# Reshaping a nanobody against a bacterial ACT domain

A loop leucine is the landmark of this site on a bacterial ACT domain-containing protein. The starting nanobody surrounds it with side chains, while also reaching nearby helices that carry leucines, arginines and a lysine.

Target sequence: MHRIDFRTDTPLDDLPRALDILRKLNYRLRAVAMTADDEGPARISISFSPNGLLSVETFAALVQRLPGVVDARHVAPAVAAPARQNDASLRESVFA

Starting nanobody: EVQLVESGGGLVQPGGSLRLSCAASGYTGPITFFGWYRQAPGKGREFVAAIVLDYFIEYADSVKGRFTISRDNSKNTVYLQMNSLRAEDTAVYYCAAQFEGGRRPAYWGQGTQVTVSS

The predicted pose of the binder on its target:
């Protein structure tokens, strides 16, 4: 399971936009969490299962382009076996 | 049925150019990923370039500055302009597409051979 974390001052705009990107890429949504407190912009985490050709790093770059987003990053799964392969290997698996 | 048809491959000398085309037909929704992969003999398939969500362009590091991807939405066609070709670019080039709400995670063409040789 993959996660993208980002911060935004405008979560009511950027969270729906990030979710719409995920939907257009046919990714499967697993969880959404948001914390908004006095320490700064809202912190949002979206957990998902990737599907298809797009790398998860490209999805992170798309979220980073959203107007209010300041710090989008992908958190890879912590399981040791998958950690030896990157998203390019996922693309190869889909073809095979 | 979705079909992807590649064209434009061939034999070219190092430093030369080729332009690949891939036409998509038979789809029922927006194309959300339209691009190219390649596979050299004895190697795995590798990403080359794609247009994502009709506006985000991504290139593999090995082709940046030499290859240009573009799309003609009126013809549902993606193009790959390949300049400054090198021997290591020799591969079968595959068109790949993903559709919003598509039944498969990916659709693939049958491939077109590109050979860069003196």
């Amino acid at each position: 399971m993959h996660r993208i974390d980002f911060r935004t001052d405008t979560p009511l705009d950027d969270l729906p936009r990030a979710l719409d990107i995920l939907r257009k890429l046919n990714y499967r949504l697993r969880a959404v969490a948001m914390t908004a407190d006095d320490e700064g912009p809202a912190r949002i985490s979206i957990s998902f299962s990737p599907n298809g050709l797009l790398s998860v790093e490209t999805f992170a770059a798309l979220v980073q382009r959203l107007p209010g987003v300041v710090d989008a990053r992908h958190v890879a799964p912590a399981v040791a076996a998958p950690a030896r392969q990157n998203d390019a290997s996922l693309r190869e698996s889909v073809f095979a | 049925e979705v079909q992807l048809v590649e064209s434009g491959g061939g034999l070219v000398q190092p430093g030369g150019s080729l332009r690949l085309s891939c036409a998509a037909s038979g789809y029922t929704g927006p194309i959300t990923f339209f691009g190219w992969y390649r596979q050299a003999p004895g190697k795995g398939r590798e990403f080359v370039a794609a247009i994502v969500l009709d506006y985000f362009i991504e290139y593999a590091d090995s082709v940046k500055g030499r290859f240009t991807i573009s799309r003609d939405n009126s013809k549902n066609t993606v193009y790959l302009q390949m300049n400054s070709l090198r021997a290591e670019d020799t591969a079968v080039y595959y068109c790949a597409a993903q559709f919003e709400g598509g039944r498969r995670p990916a659709y693939w063409g049958q491939g077109t051979q590109v050979t860069v040789s003196s």

Every structure and binding outcome here is a computational prediction, not a measurement. Numbering runs sequentially along each chain. Changes are always in the nanobody, and the residues they touch are the target's. Both chains have a Leu53, and the target's is the landmark.

Each mutant is compared with the baseline, the best design so far. Unless it scores above that baseline, its changes are dropped.

## Phe56 to Tyr, Gln98 to Ile

Phe56 in CDR2 rests against the target's Thr58, Leu62 and Arg65. Gln98 in CDR3 hydrogen-bonds to the backbone of target Leu25 and Leu53.

Together, the changes are expected to enhance affinity, and they enter the baseline. Tyr56 keeps the same partners, while Ile98 lies against target Leu25, Asn26 and Leu53. A nonpolar side chain plausibly suits these leucines, though neither change is tested alone.

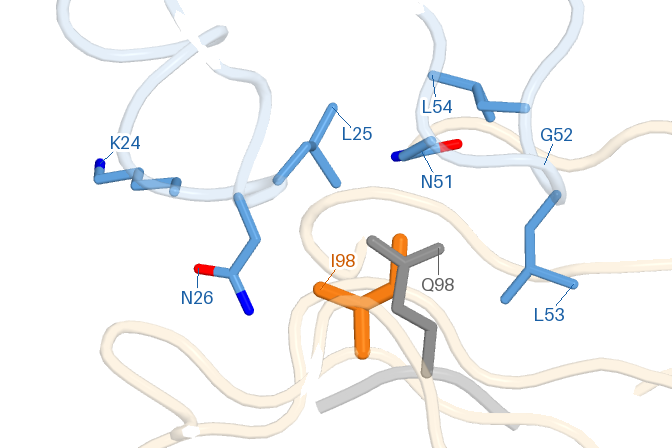
Gln98 to Ile near target Leu25, Asn26 and Leu53, with the old side chain gray, the new one orange and target residues blue. These views use one predicted model apiece and draw its polar contacts as dashes; some don't hold up in repeat predictions, and the text doesn't count them.

## Tyr55 to Asp

Tyr55 in CDR2 leans on the target's Leu62 and Arg65.

This mutant scores above the baseline and replaces it. Asp55 gives up the Leu62 contact and forms a salt bridge with Arg65. With only one change made, the gain belongs to Asp55, probably through that charge pairing.

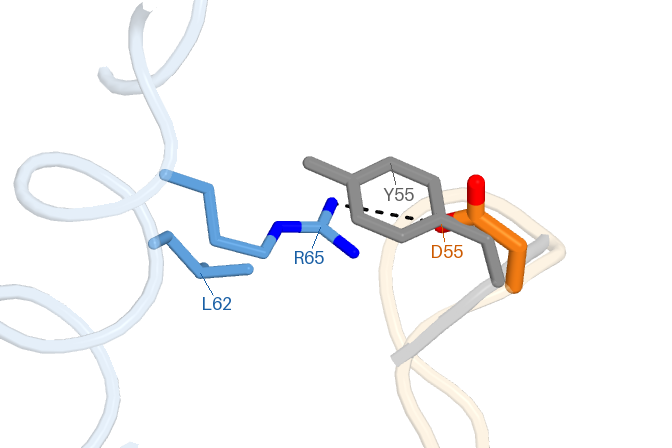
Tyr55 to Asp beside target Leu62 and Arg65.

## Asp55 to Tyr, Glu100 to Asp, Gly101 to Asn

Asp55 pairs with target Arg65. In CDR3, Glu100 pairs with Arg23 and touches Lys24, and the Gly101 backbone hydrogen-bonds to Asn26.

The combination is expected to reduce affinity. Asp100 still reaches Arg23, but Tyr55 touches only Leu62, and Asn101 has no stable partner. Losing the Arg65 bridge is a likely contributor.

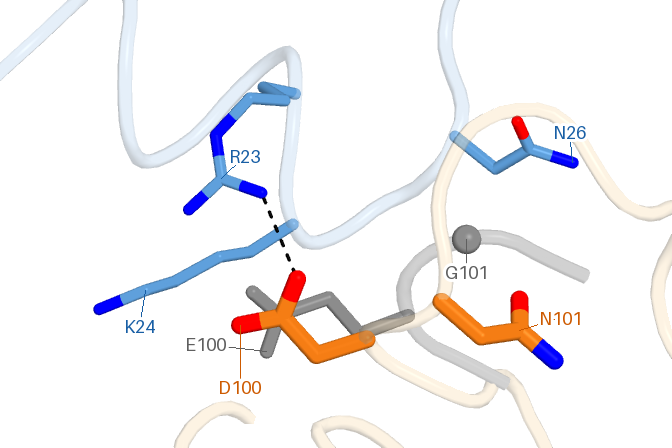
Glu100 to Asp and Gly101 to Asn near target Arg23, Lys24 and Asn26.

## Glu100 to Asp, Ala106 to Val

Glu100 contacts the target's Arg23 and Lys24, while Ala106 in CDR3 sits against the landmark leucine.

The pair scores below the baseline. Asp100 holds Arg23 but not Lys24, and Val106 still meets the landmark. However, the nanobody shifts, and its CDR2 loses touch with target Leu25. Valine may be too bulky here.

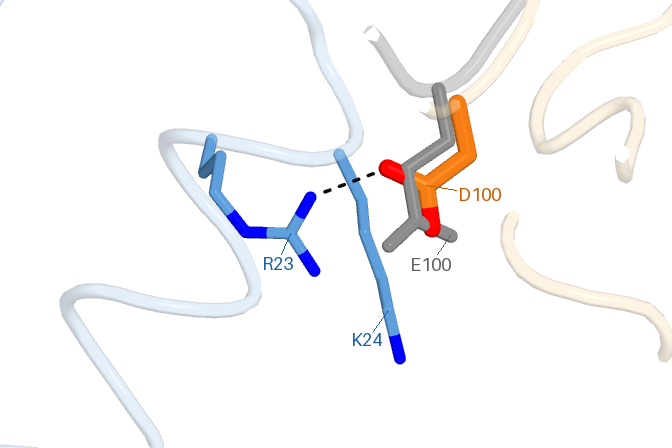
Glu100 to Asp near target Arg23 and Lys24, with the baseline overlaid on the new pose.

## Ala96 to Asn, Ile98 to Met, Gly101 to Asn

Ala96 and Ile98 both touch the landmark. Ile98 also meets target Leu25 and Asn26, and Gly101 bonds to Asn26.

These changes are expected to reduce affinity sharply. Asn96 only grazes the landmark, Met98 retains just Leu25, and Asn101 loses the backbone bond. Loosened packing around the landmark may explain much of the drop.

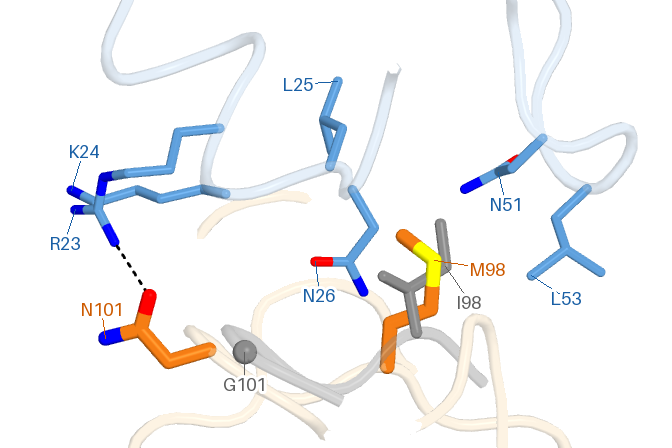
Ile98 to Met and Gly101 to Asn near target Leu25, Asn26 and Leu53.

## Phe99 to Gln, Glu100 to Tyr, Gly102 to His

Phe99 bonds through its backbone to target Asn26, which Gly102 merely brushes. Glu100 supplies the salt bridge to Arg23.

The mutant scores far below the baseline. Gln99 loses the backbone bond, and His102 finds no lasting contact. Tyr100 hydrogen-bonds to Arg23 and lies along it and Lys24, but a neutral ring probably cannot replace the charge.

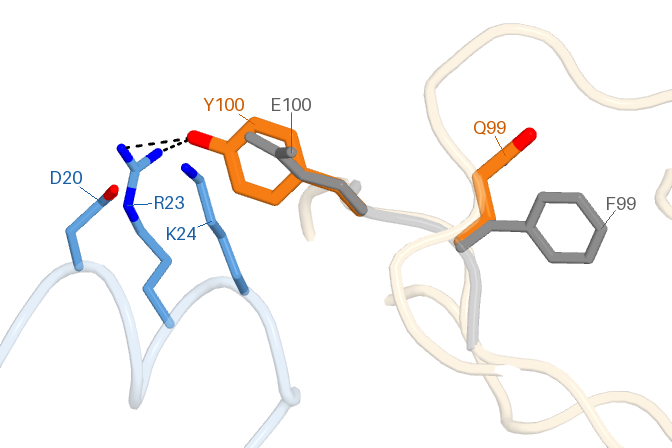
Glu100 to Tyr and Phe99 to Gln near target Arg23 and Lys24, with the baseline overlaid on the new pose.

## Arg103 to Lys

Arg103 in CDR3 has no consistent contact with the target in this baseline.

Predicted affinity is essentially unchanged, so arginine stays. Lys103 also lacks a partner, although neighboring Arg104 gains a backbone bond to target Asn26. Exchanging one unengaged positive side chain for another seems to matter little.

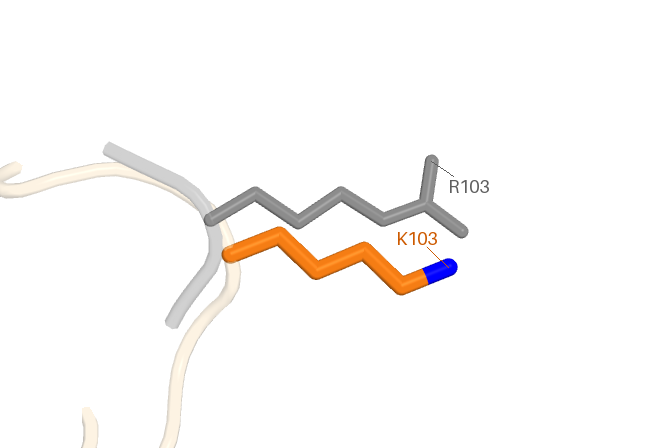
Arg103 to Lys, with no target residue close enough to draw.

## Ile98 to Met, Pro105 to Leu

Ile98 contacts target Leu25, Asn26 and Leu53. Pro105 in CDR3 skims Asn26 and Asn51.

This pair is expected to reduce affinity. Met98 exchanges Asn26 for target Leu54, and Leu105 settles against both asparagines, with a backbone bond to Asn26. Meanwhile, the nanobody's Val52, Ala96 and Phe99 each lose a contact, which may outweigh the gains.

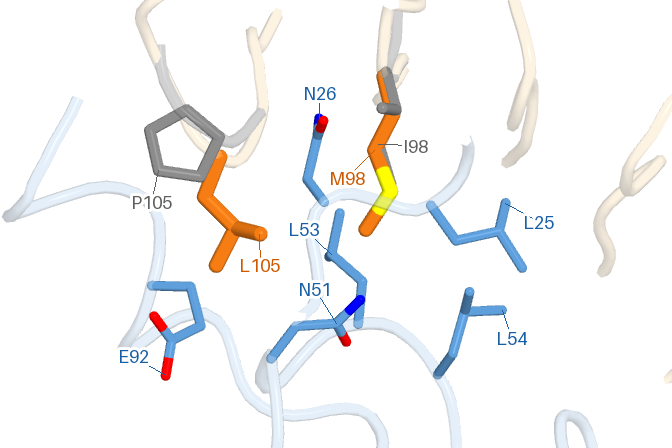
Ile98 to Met and Pro105 to Leu near target Leu25, Asn26, Asn51 and Leu53, with the baseline overlaid on the new pose.

## Ile98 to Phe, Glu100 to Gln

Ile98 sits between target Leu25 and Leu53, and Glu100 pairs with Arg23.

The result scores well below the baseline, a large drop. Phe98 extends to target Asn51, but CDR2 leaves Leu25 and Ala96 leaves the landmark. Gln100 touches only Lys24. Both crowding by the ring and the missing charge could contribute.

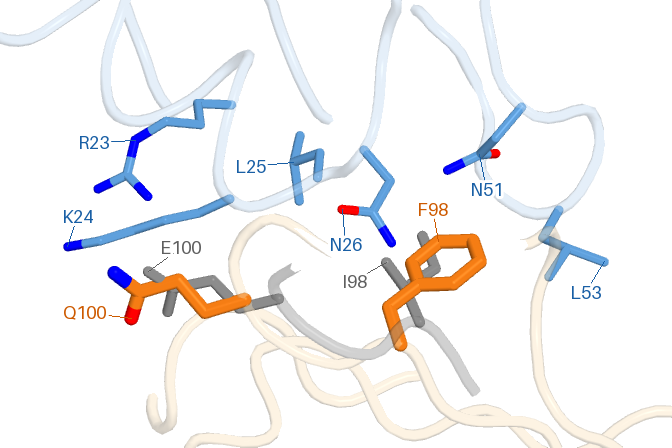
Ile98 to Phe and Glu100 to Gln near target Arg23, Lys24, Leu25 and Leu53.

## Val52 to Met, Glu58 to Tyr, Glu100 to Tyr

In CDR2, Val52 nestles against target Leu25 and Leu54, and Glu58 hydrogen-bonds to target Thr58. Glu100 pairs with Arg23.

A large reduction in affinity is expected. The mutant cannot be placed reliably on the target, so its contacts offer no explanation.

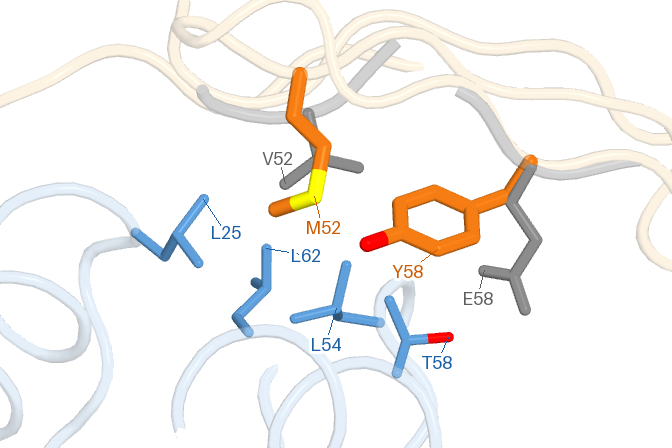
Val52 to Met and Glu58 to Tyr, overlaid on the baseline pose near target Leu25, Leu54, Thr58 and Leu62.

## Asp55 to Tyr, Gly102 to Asn

Asp55 forms the bridge to target Arg65, while Gly102 lightly touches Asn26.

This mutant scores below the baseline. Asn102 and Arg104 gain backbone bonds to Asn26 as Gly101 loses its own. Tyr55 again touches Leu62 without pairing with Arg65, the likelier cost.

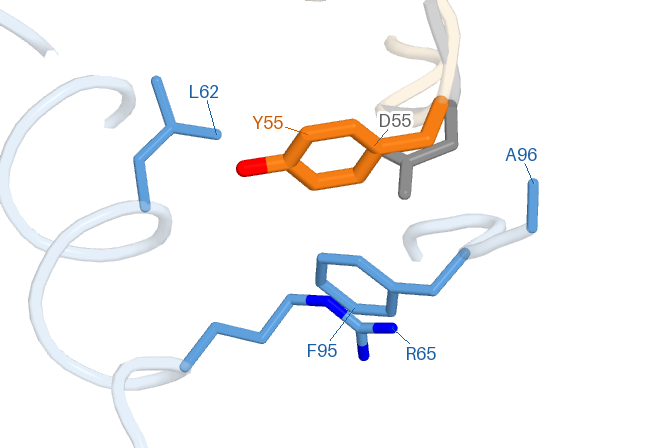
Asp55 to Tyr near target Leu62 and Arg65, with the baseline overlaid on the new pose.

## Asp55 to Trp, Tyr56 to Arg, Phe99 to Leu

Asp55 pairs with target Arg65, and Tyr56 covers Thr58, Ala61, Leu62 and Arg65. The Phe99 backbone bonds to Asn26.

The three changes are expected to reduce affinity. Trp55 lies against Leu62 and Arg65, Arg56 keeps only Leu62, and Leu99 hardly reaches Asn26. Removing an acid and adding a positive charge probably suits the Arg65 region poorly.

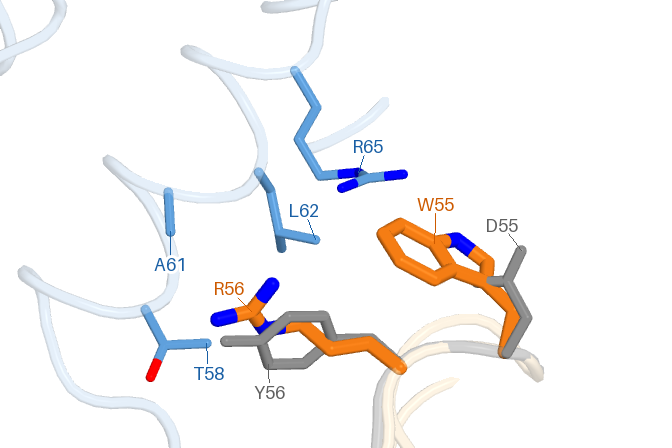
Tyr56 to Arg and Asp55 to Trp near target Thr58, Ala61, Leu62 and Arg65, with the baseline overlaid on the new pose.

## Val52 to Leu, Ile98 to Glu, Gly101 to Ser

Val52 and Ile98 contact the target's cluster of Leu25, Leu53 and Leu54. Gly101 bonds to Asn26.

This design scores far below the baseline, and its position on the target is uncertain. Burying glutamate among leucines would be costly, but no dependable contacts support that explanation.

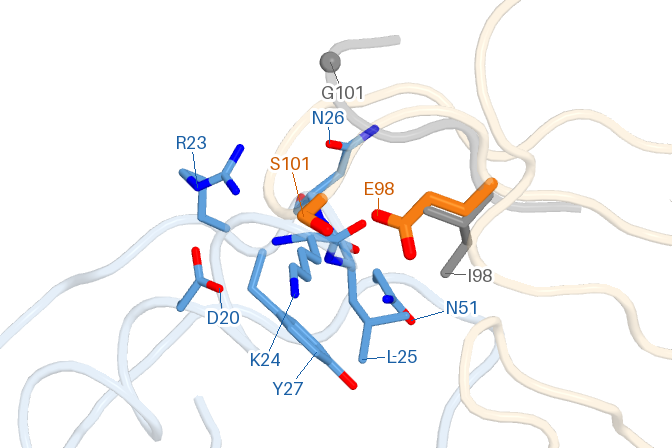
Ile98 to Glu and Gly101 to Ser, overlaid on the baseline pose near target Lys24, Leu25 and Asn26.

## Ala96 to Gln, Gly102 to Val

Ala96 abuts the landmark, and Gly102 sits at the edge of target Asn26.

The changes are expected to reduce affinity greatly. Gln96 still meets the landmark, but the nanobody moves. Val102 gains a backbone bond to Asn26 while Phe99 and Gly101 lose theirs. As with asparagine, a larger polar residue may fit position 96 badly.

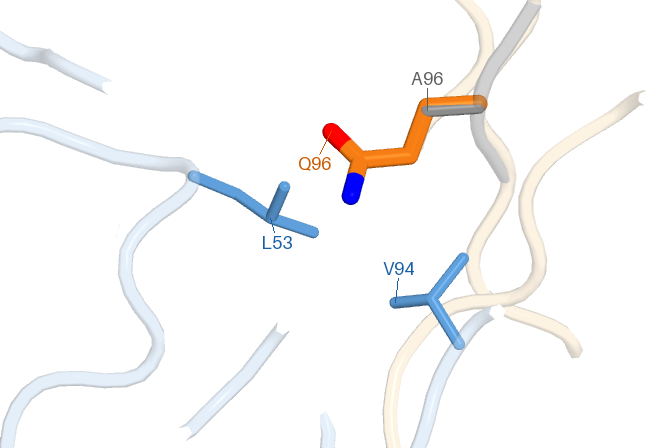
Ala96 to Gln beside target Leu53, with the baseline overlaid on the new pose.

## Asp55 to Tyr, Tyr56 to Asp, Gly101 to Thr

Asp55 and Tyr56 both engage target Arg65, with the ring also covering Thr58, Ala61 and Leu62. Gly101 bonds to Asn26.

The mutant scores far below the baseline. Asp56 takes over the salt bridge, but target Thr58 and Ala61 lose their cover, and nanobody Glu58 loses its hydrogen bond. Thr101 has no steady partner. The placement of acid and ring may matter, though the lost glycine clouds the comparison.

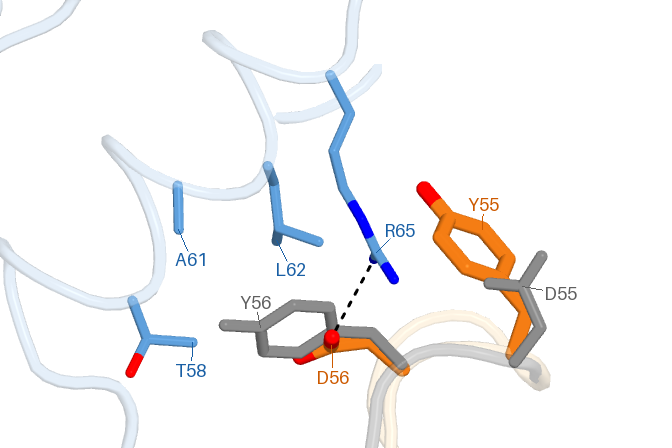
Tyr56 to Asp and Asp55 to Tyr near target Thr58, Ala61, Leu62 and Arg65.

## Phe33 to Val, Glu100 to Asp, Gly102 to Gln

Phe33 in CDR1 rests on target Leu53 and Leu54. Glu100 contacts Arg23 and Lys24, and Gly102 brushes Asn26.

This combination is expected to enhance affinity and becomes the baseline. Val33 touches only Leu54, Asp100 keeps the Arg23 bridge, and Gln102 has no stable contact. Nanobody Glu58 gains a hydrogen bond to the backbone of target Ser55, and Arg104 gains a backbone bond to Asn26, while CDR2 leaves Leu25. A subtle reseating may help, but no single change earns the credit, and Asp100 also appeared in lower-scoring mutants.

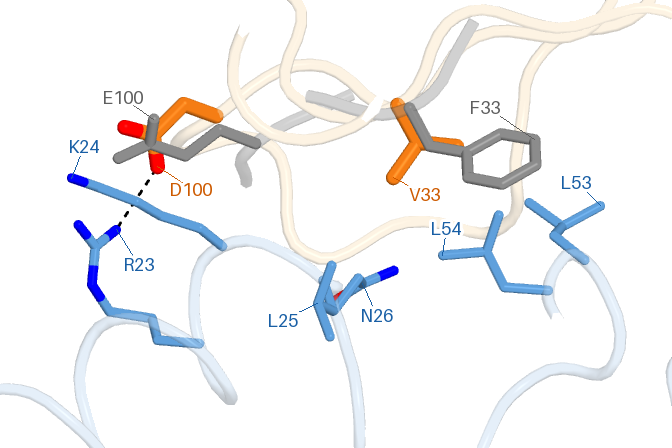
Phe33 to Val and Glu100 to Asp near target Arg23, Lys24, Leu53 and Leu54.

## Val33 to Asn, Asp100 to Ser, Arg103 to Leu

Val33 touches target Leu54, and Asp100 pairs with Arg23. Arg103 now hydrogen-bonds to Asn26 and the Arg23 backbone.

Affinity is expected to fall steeply, and no reliable binding position emerges. Each change removes chemistry that matched its partner, but their effects cannot be separated.

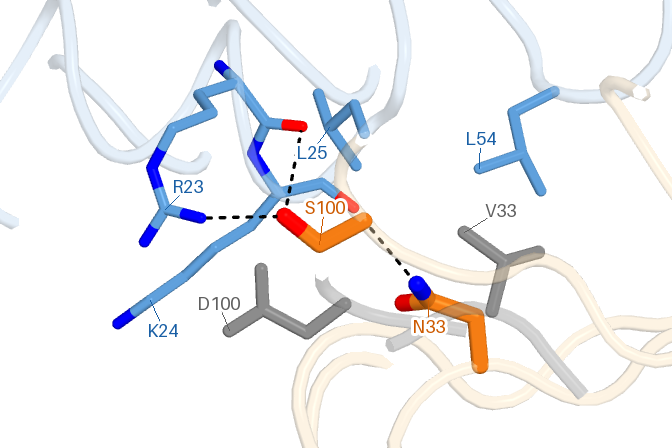
Asp100 to Ser and Val33 to Asn near target Arg23, Lys24 and Leu54.

## Thr32 to Ser, Leu53 to Pro

Thr32 in CDR1 touches target Lys24 and hydrogen-bonds to its backbone. The nanobody's own Leu53, in CDR2, contacts Ile21, Lys24 and Leu62.

The pair scores far below the baseline. Ser32 preserves both interactions, whereas Pro53 reaches only Lys24 and Leu25. Asp55 loses its salt bridge, and Tyr56 leaves target Thr58 and Ala61, suggesting that proline distorts CDR2.

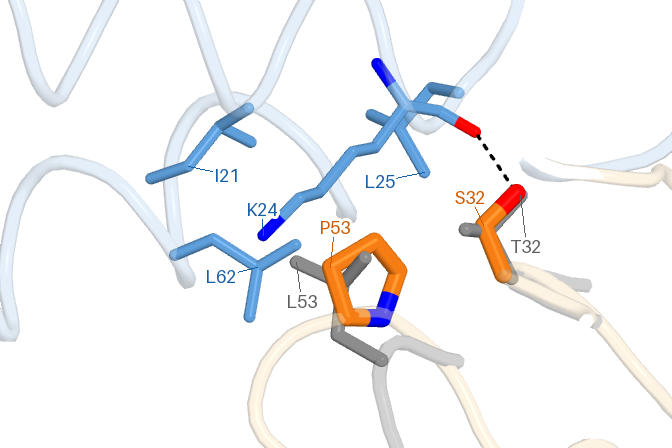
Nanobody Leu53 to Pro and Thr32 to Ser near target Ile21, Lys24, Leu25 and Leu62.

## What this target wants from a binder

The best design carries Phe33 to Val, Tyr55 to Asp, Phe56 to Tyr, Gln98 to Ile, Glu100 to Asp and Gly102 to Gln. It scores far above the starting nanobody, with a confidently predicted interface.

Final nanobody: EVQLVESGGGLVQPGGSLRLSCAASGYTGPITVFGWYRQAPGKGREFVAAIVLDDYIEYADSVKGRFTISRDNSKNTVYLQMNSLRAEDTAVYYCAAIFDGQRRPAYWGQGTQVTVSS

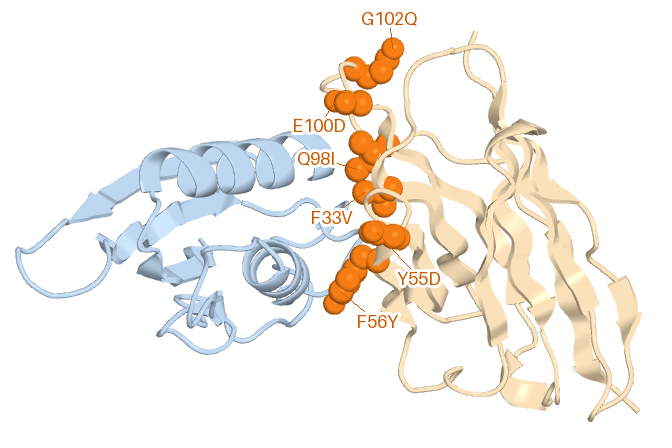
The final complex, with the target pale blue, the nanobody pale orange and the changed side chains as orange spheres.

The predictions favor a snug, largely nonpolar surround for target Leu53, built from Ile98, Ala106 and the framework's Tyr37 and Trp108, with Tyr37 also bonding to its backbone. Val33 and Val52 cover target Leu54, while nanobody Leu53 and the Tyr56 ring cover the helical surface around Leu62.

At the edges, they favor acids facing the target's arginines: Asp55 for Arg65, the only gain isolated by a single change, and Asp or Glu at position 100 for Arg23. Hydrogen bonds complete the interface, from Thr32 to target Lys24, Glu58 to target Ser55 and Thr58, and Arg103 and Arg104 to target Asn26.

The changes to avoid, mostly on the evidence of combined mutants, are removing either acid, enlarging Ala96 or Ala106, replacing Ile98, Tyr56 or Gly101, and putting proline at position 53.